Editing a nanobody against a Pisolithus DRBM domain-containing protein

The target was a DRBM domain-containing protein from Pisolithus, possibly just one domain of it.

Target sequence: MSRVDPIVALNNYLQSIGQLTALSWKDSRSGSPHSPVWSSVCKIYGREYGTGTGAQKHIARGNAAAQTLEALRNEAGGG

Starting nanobody (VHH), numbered sequentially along the chain: QVQLQESGGGLVQAGGSLRLSCAASGRTFSIVTVGWFRQAPGKEREFVAAINWRNGITYDADSVKGRFAISRDNAKNTVYLQMNSLKPEDTAVYYCAAAARRRDSGGGGYPLYWGQGTQVTVSS

Folding the sequences together gives this model.
């Protein structure tokens, strides 16, 4: 059973509804060069929807993307 | 599929105004949204504004709210970004992007098509 990358899942969702123009990111890095901590914010039409951290940027973005996708689906489904 | 060409960038003094144009060609009937983004050197690309192609609803980033306005000329397949009260912080390459339906048997969705970008430089 394969697992879809949260960033890919978010892109696929937004593409499916014609809203890829909504997606943007803000990334930052902290910590030491040998132990960096990445922080990423996923934005939808400039509003912060999800945040995440990780040792690498794609991990931080993945965590932010998962949170964002959950929020978007909650908005669409009501609830 | 869809081609986009930005124009209208240039050098302007702080407090000034510019209007950017994004001219769409090709399968323009398939466009559902158009957005403007910008990227300054050393920074991530950020969302500026977007417009729904069919109903005209607009969105803008907090950093430009009240100063920038996105609009569309339906007859010309062109989206505009009116930029007023420009600040040095607005200096960036501005890109337009369109989400447009790709017609094929295997693909769903609305992939993005990007323009080449236009430079805006705001001097203090």
């Amino acid at each position: 059973m394969s697992r879809v990358d949260p960033i890919v899942a978010l892109n696929n969702y937004l593409q499916s509804i014609g809203q890829l123009t909504a997606l943007s990111w803000k990334d930052s890095r902290s910590g030491s060069p040998h132990s960096p901590v990445w922080s990423s914010v996923c934005k939808i039409y400039g509003r912060e929807y999800g945040t995440g951290t990780g040792a690498q940027k794609h991990i931080a973005r993945g965590n932010a993307a998962a949170q964002t996708l959950e929020a978007l689906r909650n908005e669409a489904g009501g609830g | 599929q869809v081609q986009l060409q930005e124009s209208g960038g240039g050098l302007v003094q702080a407090g000034g105004s510019l209007r950017l144009s994004c001219a769409a060609s090709g399968r323009t009937f398939s466009i559902v949204t158009v957005g403007w983004f910008r990227q300054a050197p050393g920074k991530e690309r950020e969302f500026v504004a977007a417009i729904n192609w069919r109903n005209g609803i607009t969105y803008d980033a907090d950093s430009v709210k009240g100063r920038f306005a996105i609009s569309r000329d339906n007859a010309k397949n062109t989206v505009y970004l009116q930029m007023n009260s420009l600040k040095p912080e607005d200096t960036a390459v501005y890109y337009c992007a369109a989400a447009a339906r790709r017609r094929d048997s295997g693909g769903g969705g609305y992939p993005l098509y990007w323009g080449q970008g236009t430079q805006v430089t705001v001097s203090s």

All structures and binding effects here are computed estimates that only experiments could confirm.

Candidate 1. Predicted binding after editing nanobody tyrosine 110 to phenylalanine was sharply reduced. In CDR3, Tyr110 had rested against target Ser16, Ile17 and Gly18 and made a backbone-to-backbone hydrogen bond with target Gln15. The variant could not be placed reliably. Phenylalanine keeps the ring and backbone, so the hydroxyl appeared to matter, though the contacts did not show why. The starting design remained the current lead.

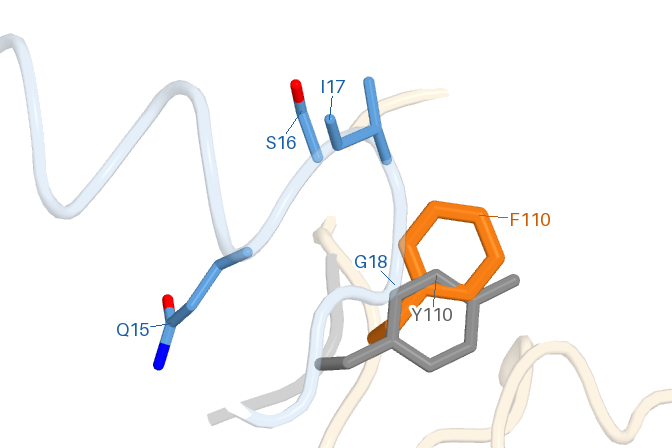
Tyrosine 110 to phenylalanine near target Gln15, Ser16, Ile17 and Gly18, with the old side chain gray, the new one orange and target residues blue. Each close-up shows one of several predicted models, with close polar atoms joined by dashes; only those that persist from model to model count as bonds in the text.

Candidate 2. The model suggested that alanine 99 to valine left affinity far lower than before. This CDR3 alanine had sat against Gly18 in a target loop, and with valine no dependable complex emerged. Glycine lets a partner approach the backbone closely, probably leaving little room for a branched side chain. Ala99 stayed.

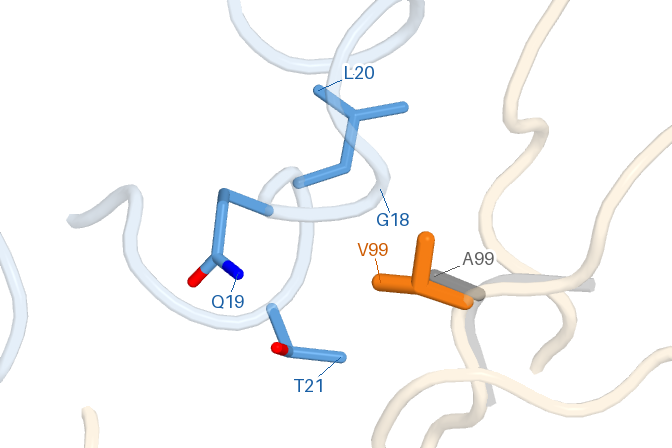
Alanine 99 to valine, overlaid on the earlier pose near target Gly18, Leu20 and Thr21.

Candidate 3. With threonine 33 changed to glutamate and proline 111 to alanine, the model expected better binding. In CDR1, Thr33 had hydrogen-bonded to target Thr21 and the backbone of target Gly18. The longer Glu33 bonded to and lay against target Thr21 and Tyr45, whose hydroxyls suit a carboxylate. In CDR3, Pro111 had grazed target Gln15 and Leu20, while Ala111 grazed only Leu20.

Elsewhere, nanobody Tyr110 exchanged its backbone bond with target Gln15 for side-by-side contact, Ala99 loosened from target Gly18, and framework Glu44 lost its salt bridge to target Lys57. The pair became the current lead.

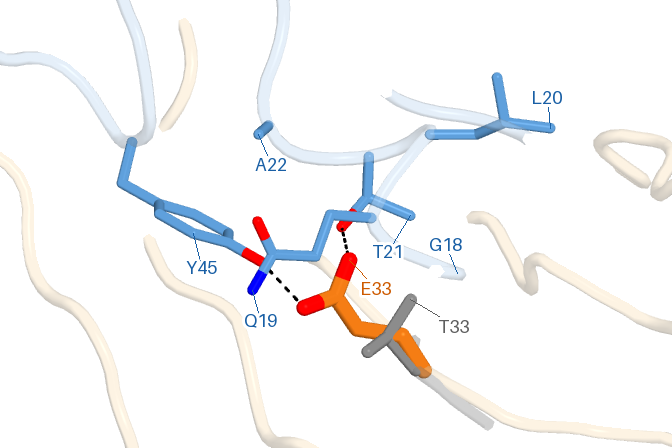
Threonine 33 to glutamate near target Gly18, Thr21 and Tyr45.

Candidate 4. Computed binding after returning glutamate 33 to threonine was greatly reduced. The glutamate's hydrogen bonds to target Thr21 and Tyr45 gave way to an uncertain placement of the whole nanobody. This isolated Glu33 as important, at least alongside Ala111, plausibly because threonine is too short to span both partners. Glu33 stayed.

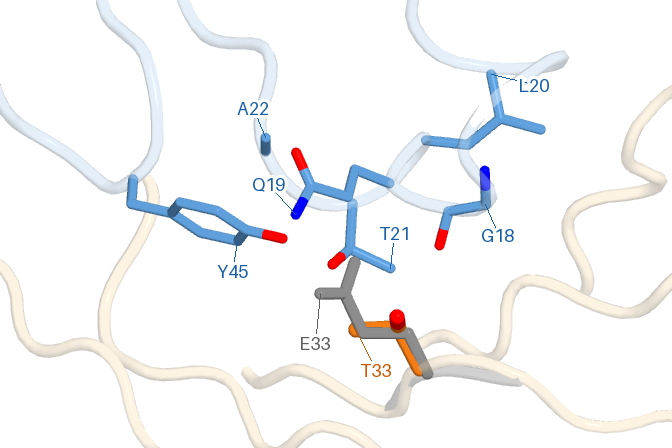
Glutamate 33 to threonine, overlaid on the earlier pose near target Thr21 and Tyr45.

Candidate 5. The model suggested that glutamate 33 to threonine, together with tryptophan 53 to leucine, left affinity far lower. Trp53, in CDR2, had made no lasting target contact, whereas Glu33 had linked target Thr21 and Tyr45. Again no reliable complex formed. The threonine edit had done this alone, so little could be learned about Leu53. Neither edit was kept.

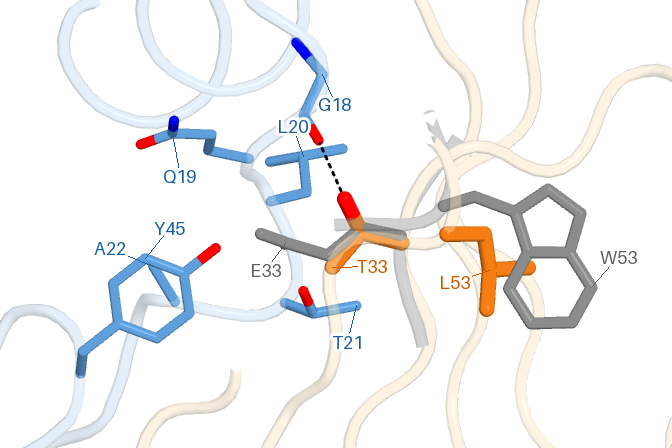
Glutamate 33 to threonine and tryptophan 53 to leucine, with target Thr21 and Tyr45.

Candidate 6. With glycine 109 changed to leucine and alanine 111 back to proline, binding was predicted to be better. Gly109, in CDR3, had only brushed Gln15 on a target helix, and leucine supplied a side chain to lean on it. Residue 111 shifted its light contact from target Leu20 to Gln15, and nanobody Tyr110 traded its packing on Gln15 for the earlier backbone bond. Added surface or a stiffer loop could each have helped. Both edits entered the current lead.

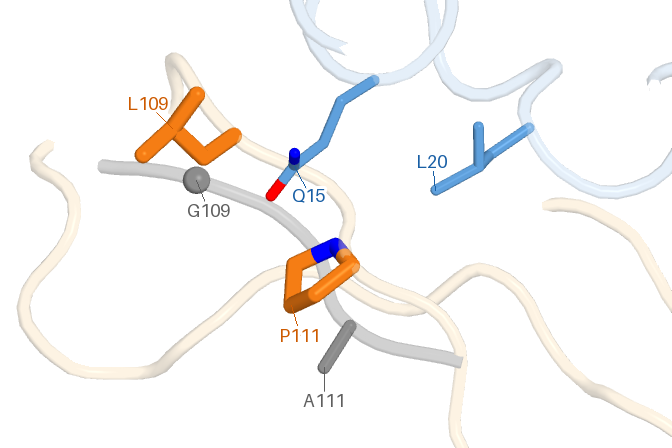
Glycine 109 to leucine and alanine 111 to proline near target Gln15 and Leu20.

Candidate 7. Modelled binding after glutamate 33 to serine was strongly reduced. Glu33 had bonded to target Thr21 and Tyr45 while lying against the tyrosine, but the serine variant found no trustworthy position. Serine can form hydrogen bonds too, so reach or charge was probably what it lacked. The current lead stood.

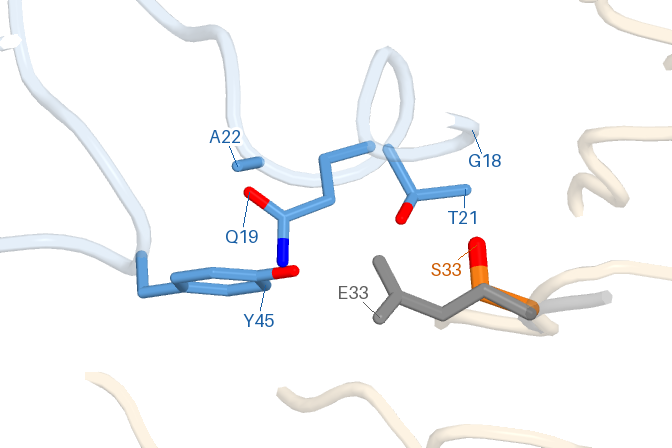
Glutamate 33 to serine, overlaid on the earlier pose near target Thr21 and Tyr45.

Candidate 8. The model suggested that tyrosine 59 to phenylalanine with proline 111 to threonine left affinity much lower. In CDR2, Phe59 still rested on target Tyr45 as Tyr59 had. Thr111 brushed target Leu20 instead of Gln15, and nanobody Tyr110 again exchanged its backbone bond with Gln15 for packing. Proline may have shaped the loop for that bond, but candidate 3 had advanced without it, so these contacts did not fully explain the drop. Both edits were discarded.

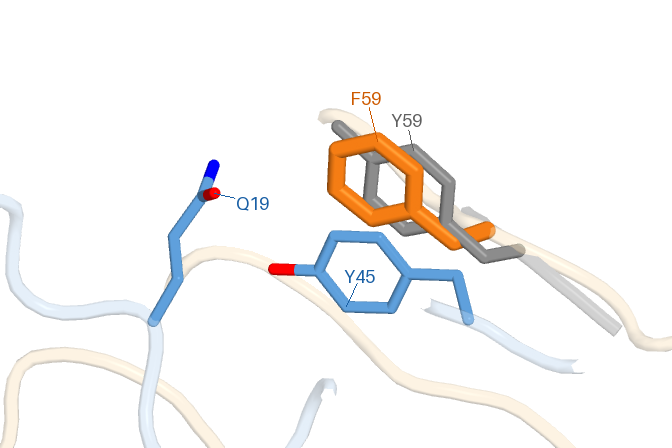
Tyrosine 59 to phenylalanine near target Gln19 and Tyr45.

Candidate 9. With alanine 98 changed to lysine and leucine 112 to serine, the model expected far poorer binding. In CDR3, Ala98 had just reached target Thr21, and Leu112 had nestled against target Leu20 and Thr21. The variant had no well-defined placement. Lysine may have crowded a charge into the interface, or serine may have stripped away a hydrophobic contact. Neither was retained.

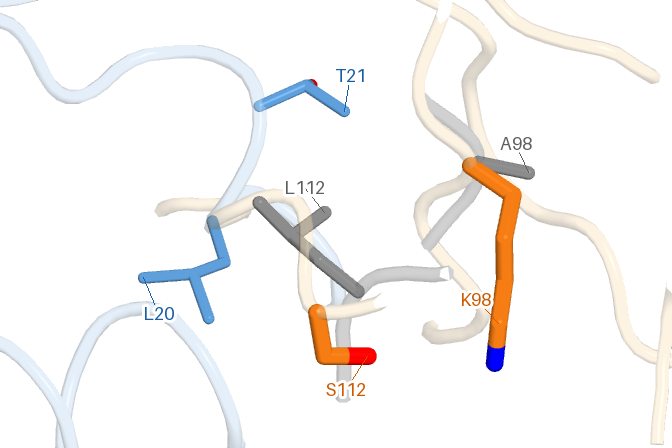
Leucine 112 to serine and alanine 98 to lysine, overlaid on the earlier pose near target Leu20 and Thr21.

Candidate 10. Predicted binding after proline 111 to asparagine and leucine 112 to histidine was heavily reduced. Pro111 had skimmed target Gln15 and Leu112 had covered target Leu20 and Thr21, but the new complex was unresolved. Asparagine loosens the backbone, and polar histidine is a less natural partner for leucine, so either could have been responsible. The current lead was unchanged.

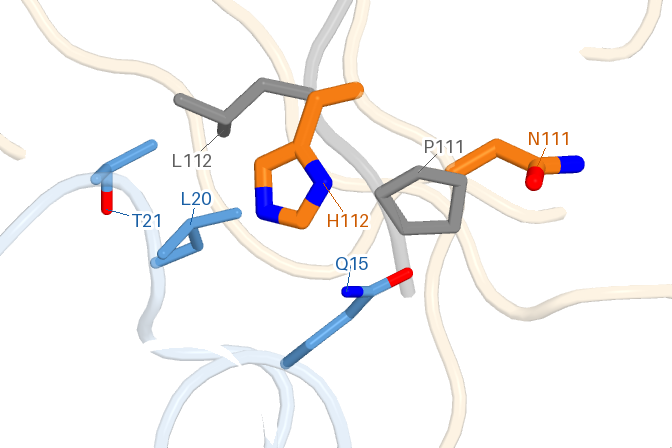
Leucine 112 to histidine and proline 111 to asparagine, overlaid on the earlier pose near target Gln15, Leu20 and Thr21.

Candidate 11. The model suggested that alanine 99 to isoleucine left affinity far lower. Ala99 now made only glancing contact with target Gly18 and Thr21, yet isoleucine, like valine, left the nanobody without a dependable position. Light contact apparently did not mean spare room for a branched side chain. Ala99 stayed.

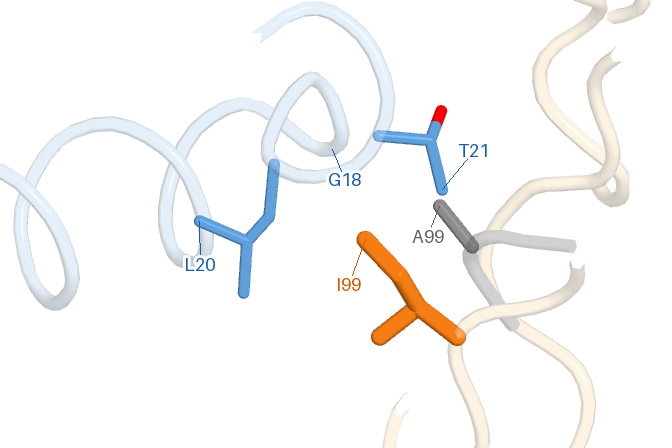
Alanine 99 to isoleucine near target Gly18, Leu20 and Thr21.

Candidate 12. With tyrosine 59 changed to methionine and leucine 109 to valine, binding was predicted to be much poorer. The nanobody settled in a different orientation. Residue 59 moved from target Tyr45 to Leu20 and Thr21, and residue 109 from target Gln15 to Ile17 and Leu72. Losing the ring-against-ring contact may have freed it to shift, although valine could also have contributed. Both edits were dropped.

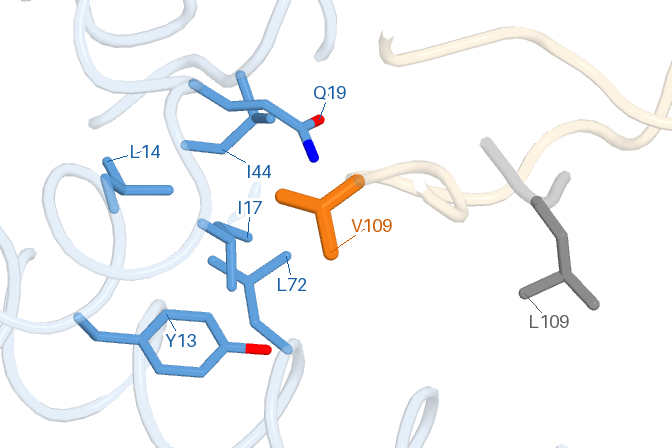
Leucine 109 to valine, with the old binder overlaid on the new pose near target Tyr13, Leu14, Ile17 and Leu72.

Candidate 13. Computed binding after glutamate 33 to serine and leucine 112 to serine was greatly reduced. The edits removed the carboxylate that had engaged target Thr21 and Tyr45 and the hydrophobic group that had met target Leu20 and Thr21. No credible complex remained. Ser33 alone had already had that effect, so this added little about position 112. The current lead held.

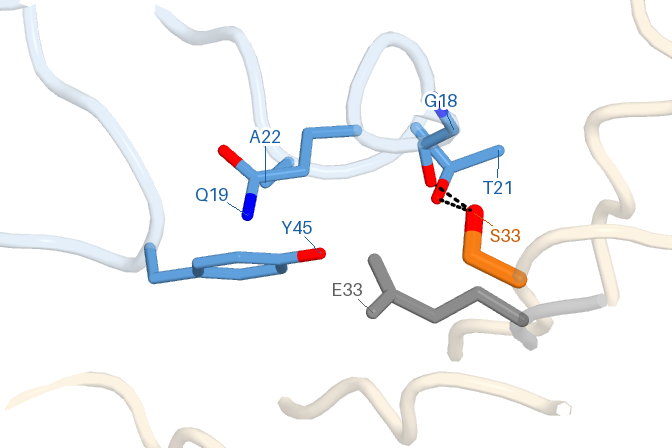
Glutamate 33 to serine near target Gly18, Thr21 and Tyr45.

Candidate 14. The model suggested that glycine 35 to isoleucine with tyrosine 110 to glutamine left affinity far lower. Gly35, in CDR1, had lain at the edge of target Thr21. Tyr110 had covered target Ser16 and Gly18 and bonded through its backbone to target Gln15. The variant's placement was uncertain, perhaps from new bulk at 35, the missing ring at 110, or both. Neither edit was kept.

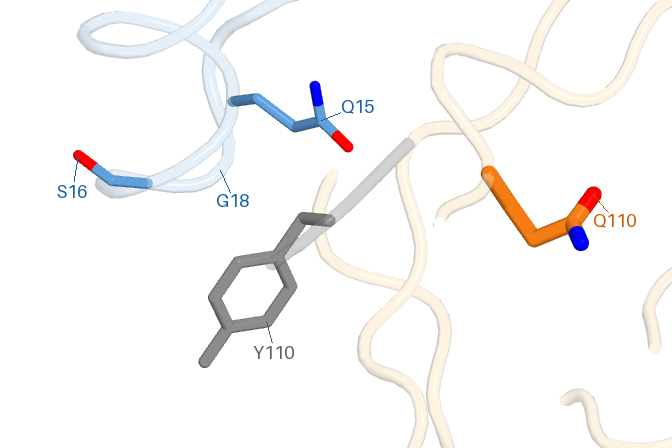
Tyrosine 110 to glutamine, overlaid on the earlier pose near target Gln15, Ser16 and Gly18.

Candidate 15. With tryptophan 53 changed to leucine, the model expected better binding. Neither side chain made persistent contact with the target, so the contacts offered no explanation, although an indirect effect on CDR2 was conceivable. In candidate 5, the loss of Glu33 may have masked any benefit. Leu53 joined the current lead.

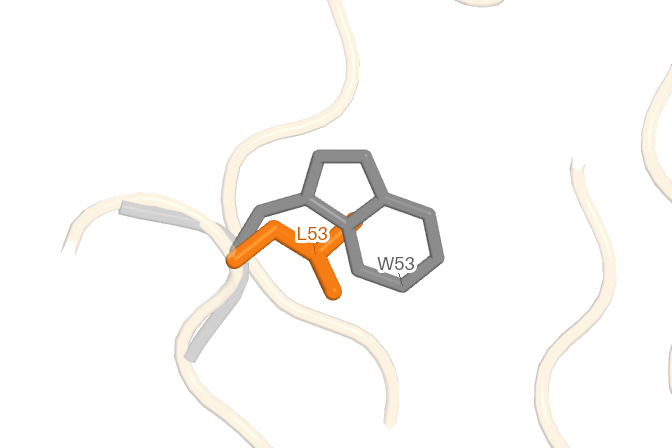
Tryptophan 53 to leucine, with no target residue close enough to be drawn.

Candidate 16. Predicted binding after leucine 109 to arginine was essentially unchanged. In the current lead, Leu109 only brushed target Gln15 and Ser16. Arg109 lay more fully against Gln15, as did nanobody Pro111, but this brought no clear gain. The position probably sat near enough to solvent to accept either a hydrophobic or a charged side chain. Leu109 stayed.

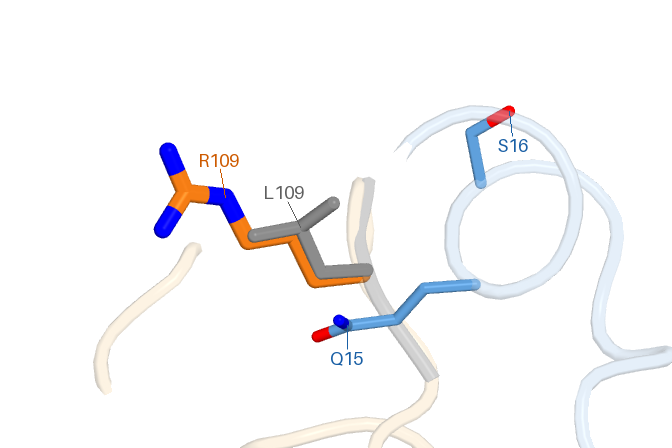
Leucine 109 to arginine near target Gln15 and Ser16.

Candidate 17. The model suggested that valine 32 to isoleucine left affinity much lower. Both CDR1 side chains rested on target Gly18, so the contacts did not account for the loss. One possibility was that even an extra carbon disturbed a close fit against the target's backbone. Val32 was retained.

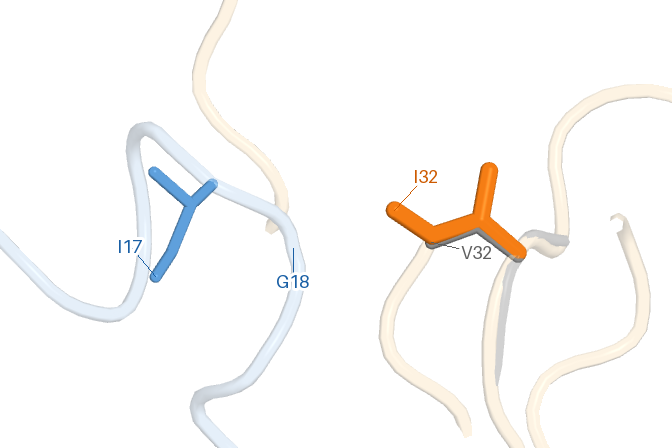
Valine 32 to isoleucine near target Ile17 and Gly18.

Candidate 18. With glutamate 33 changed to leucine and glycine 108 to threonine, binding was predicted to be far poorer, and the complex could not be modelled reliably. Leucine could not replace the glutamate's hydrogen bonds to target Thr21 and Tyr45. Threonine added bulk in CDR3 where Gly108 had skirted target Gln15 and Ser16. The first edit fitted the pattern at position 33, but the two were not separated. Neither was adopted.

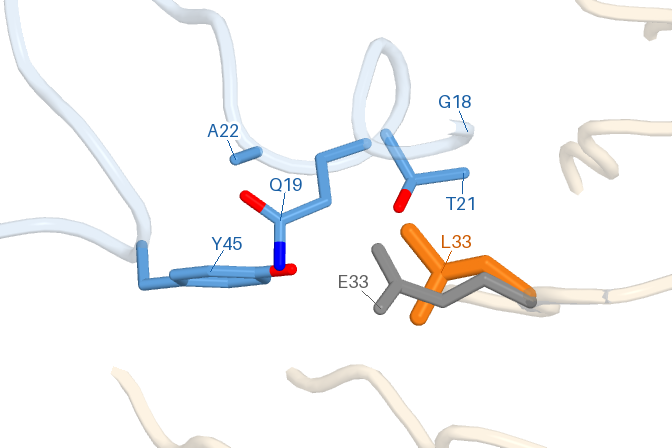
Glutamate 33 to leucine, overlaid on the earlier pose near target Thr21 and Tyr45.

The best design was candidate 15, with a confidently modelled interface and far better predicted binding than the start. It carried threonine 33 to glutamate, tryptophan 53 to leucine and glycine 109 to leucine.

Final sequence: QVQLQESGGGLVQAGGSLRLSCAASGRTFSIVEVGWFRQAPGKEREFVAAINLRNGITYDADSVKGRFAISRDNAKNTVYLQMNSLKPEDTAVYYCAAAARRRDSGGGLYPLYWGQGTQVTVSS

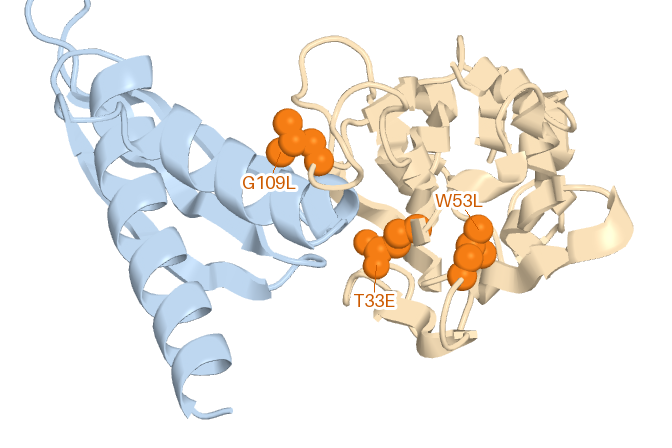
The final complex, with the target pale blue, the binder pale orange and side chains that differ from the start as orange spheres.

The predictions favored a binder that gripped the target from Gln15 to Thr21 and at the Tyr45 loop. At nanobody position 33, they preferred glutamate, long and polar enough to bond to both target Thr21 and Tyr45. Around target Gly18, they favored nanobody Val32, a small Ala99, and Tyr110 with its hydroxyl intact. Hydrophobic Leu112 against target Leu20 and Thr21, Tyr59 against target Tyr45, and Pro111 also seemed worth keeping, although they were only ever edited in pairs. Nanobody Phe37 on target Thr21, Phe47 and Ala50 on target Tyr45, and Glu44 at target Asp27 completed the interface but went untested.

There was more freedom at nanobody position 109, where leucine and arginine fared alike, and at 53, where leucine was preferred to tryptophan without direct contact. The predictions argued against short side chains at 33, extra bulk at 32 or 99 and, less certainly, polar replacements at 112.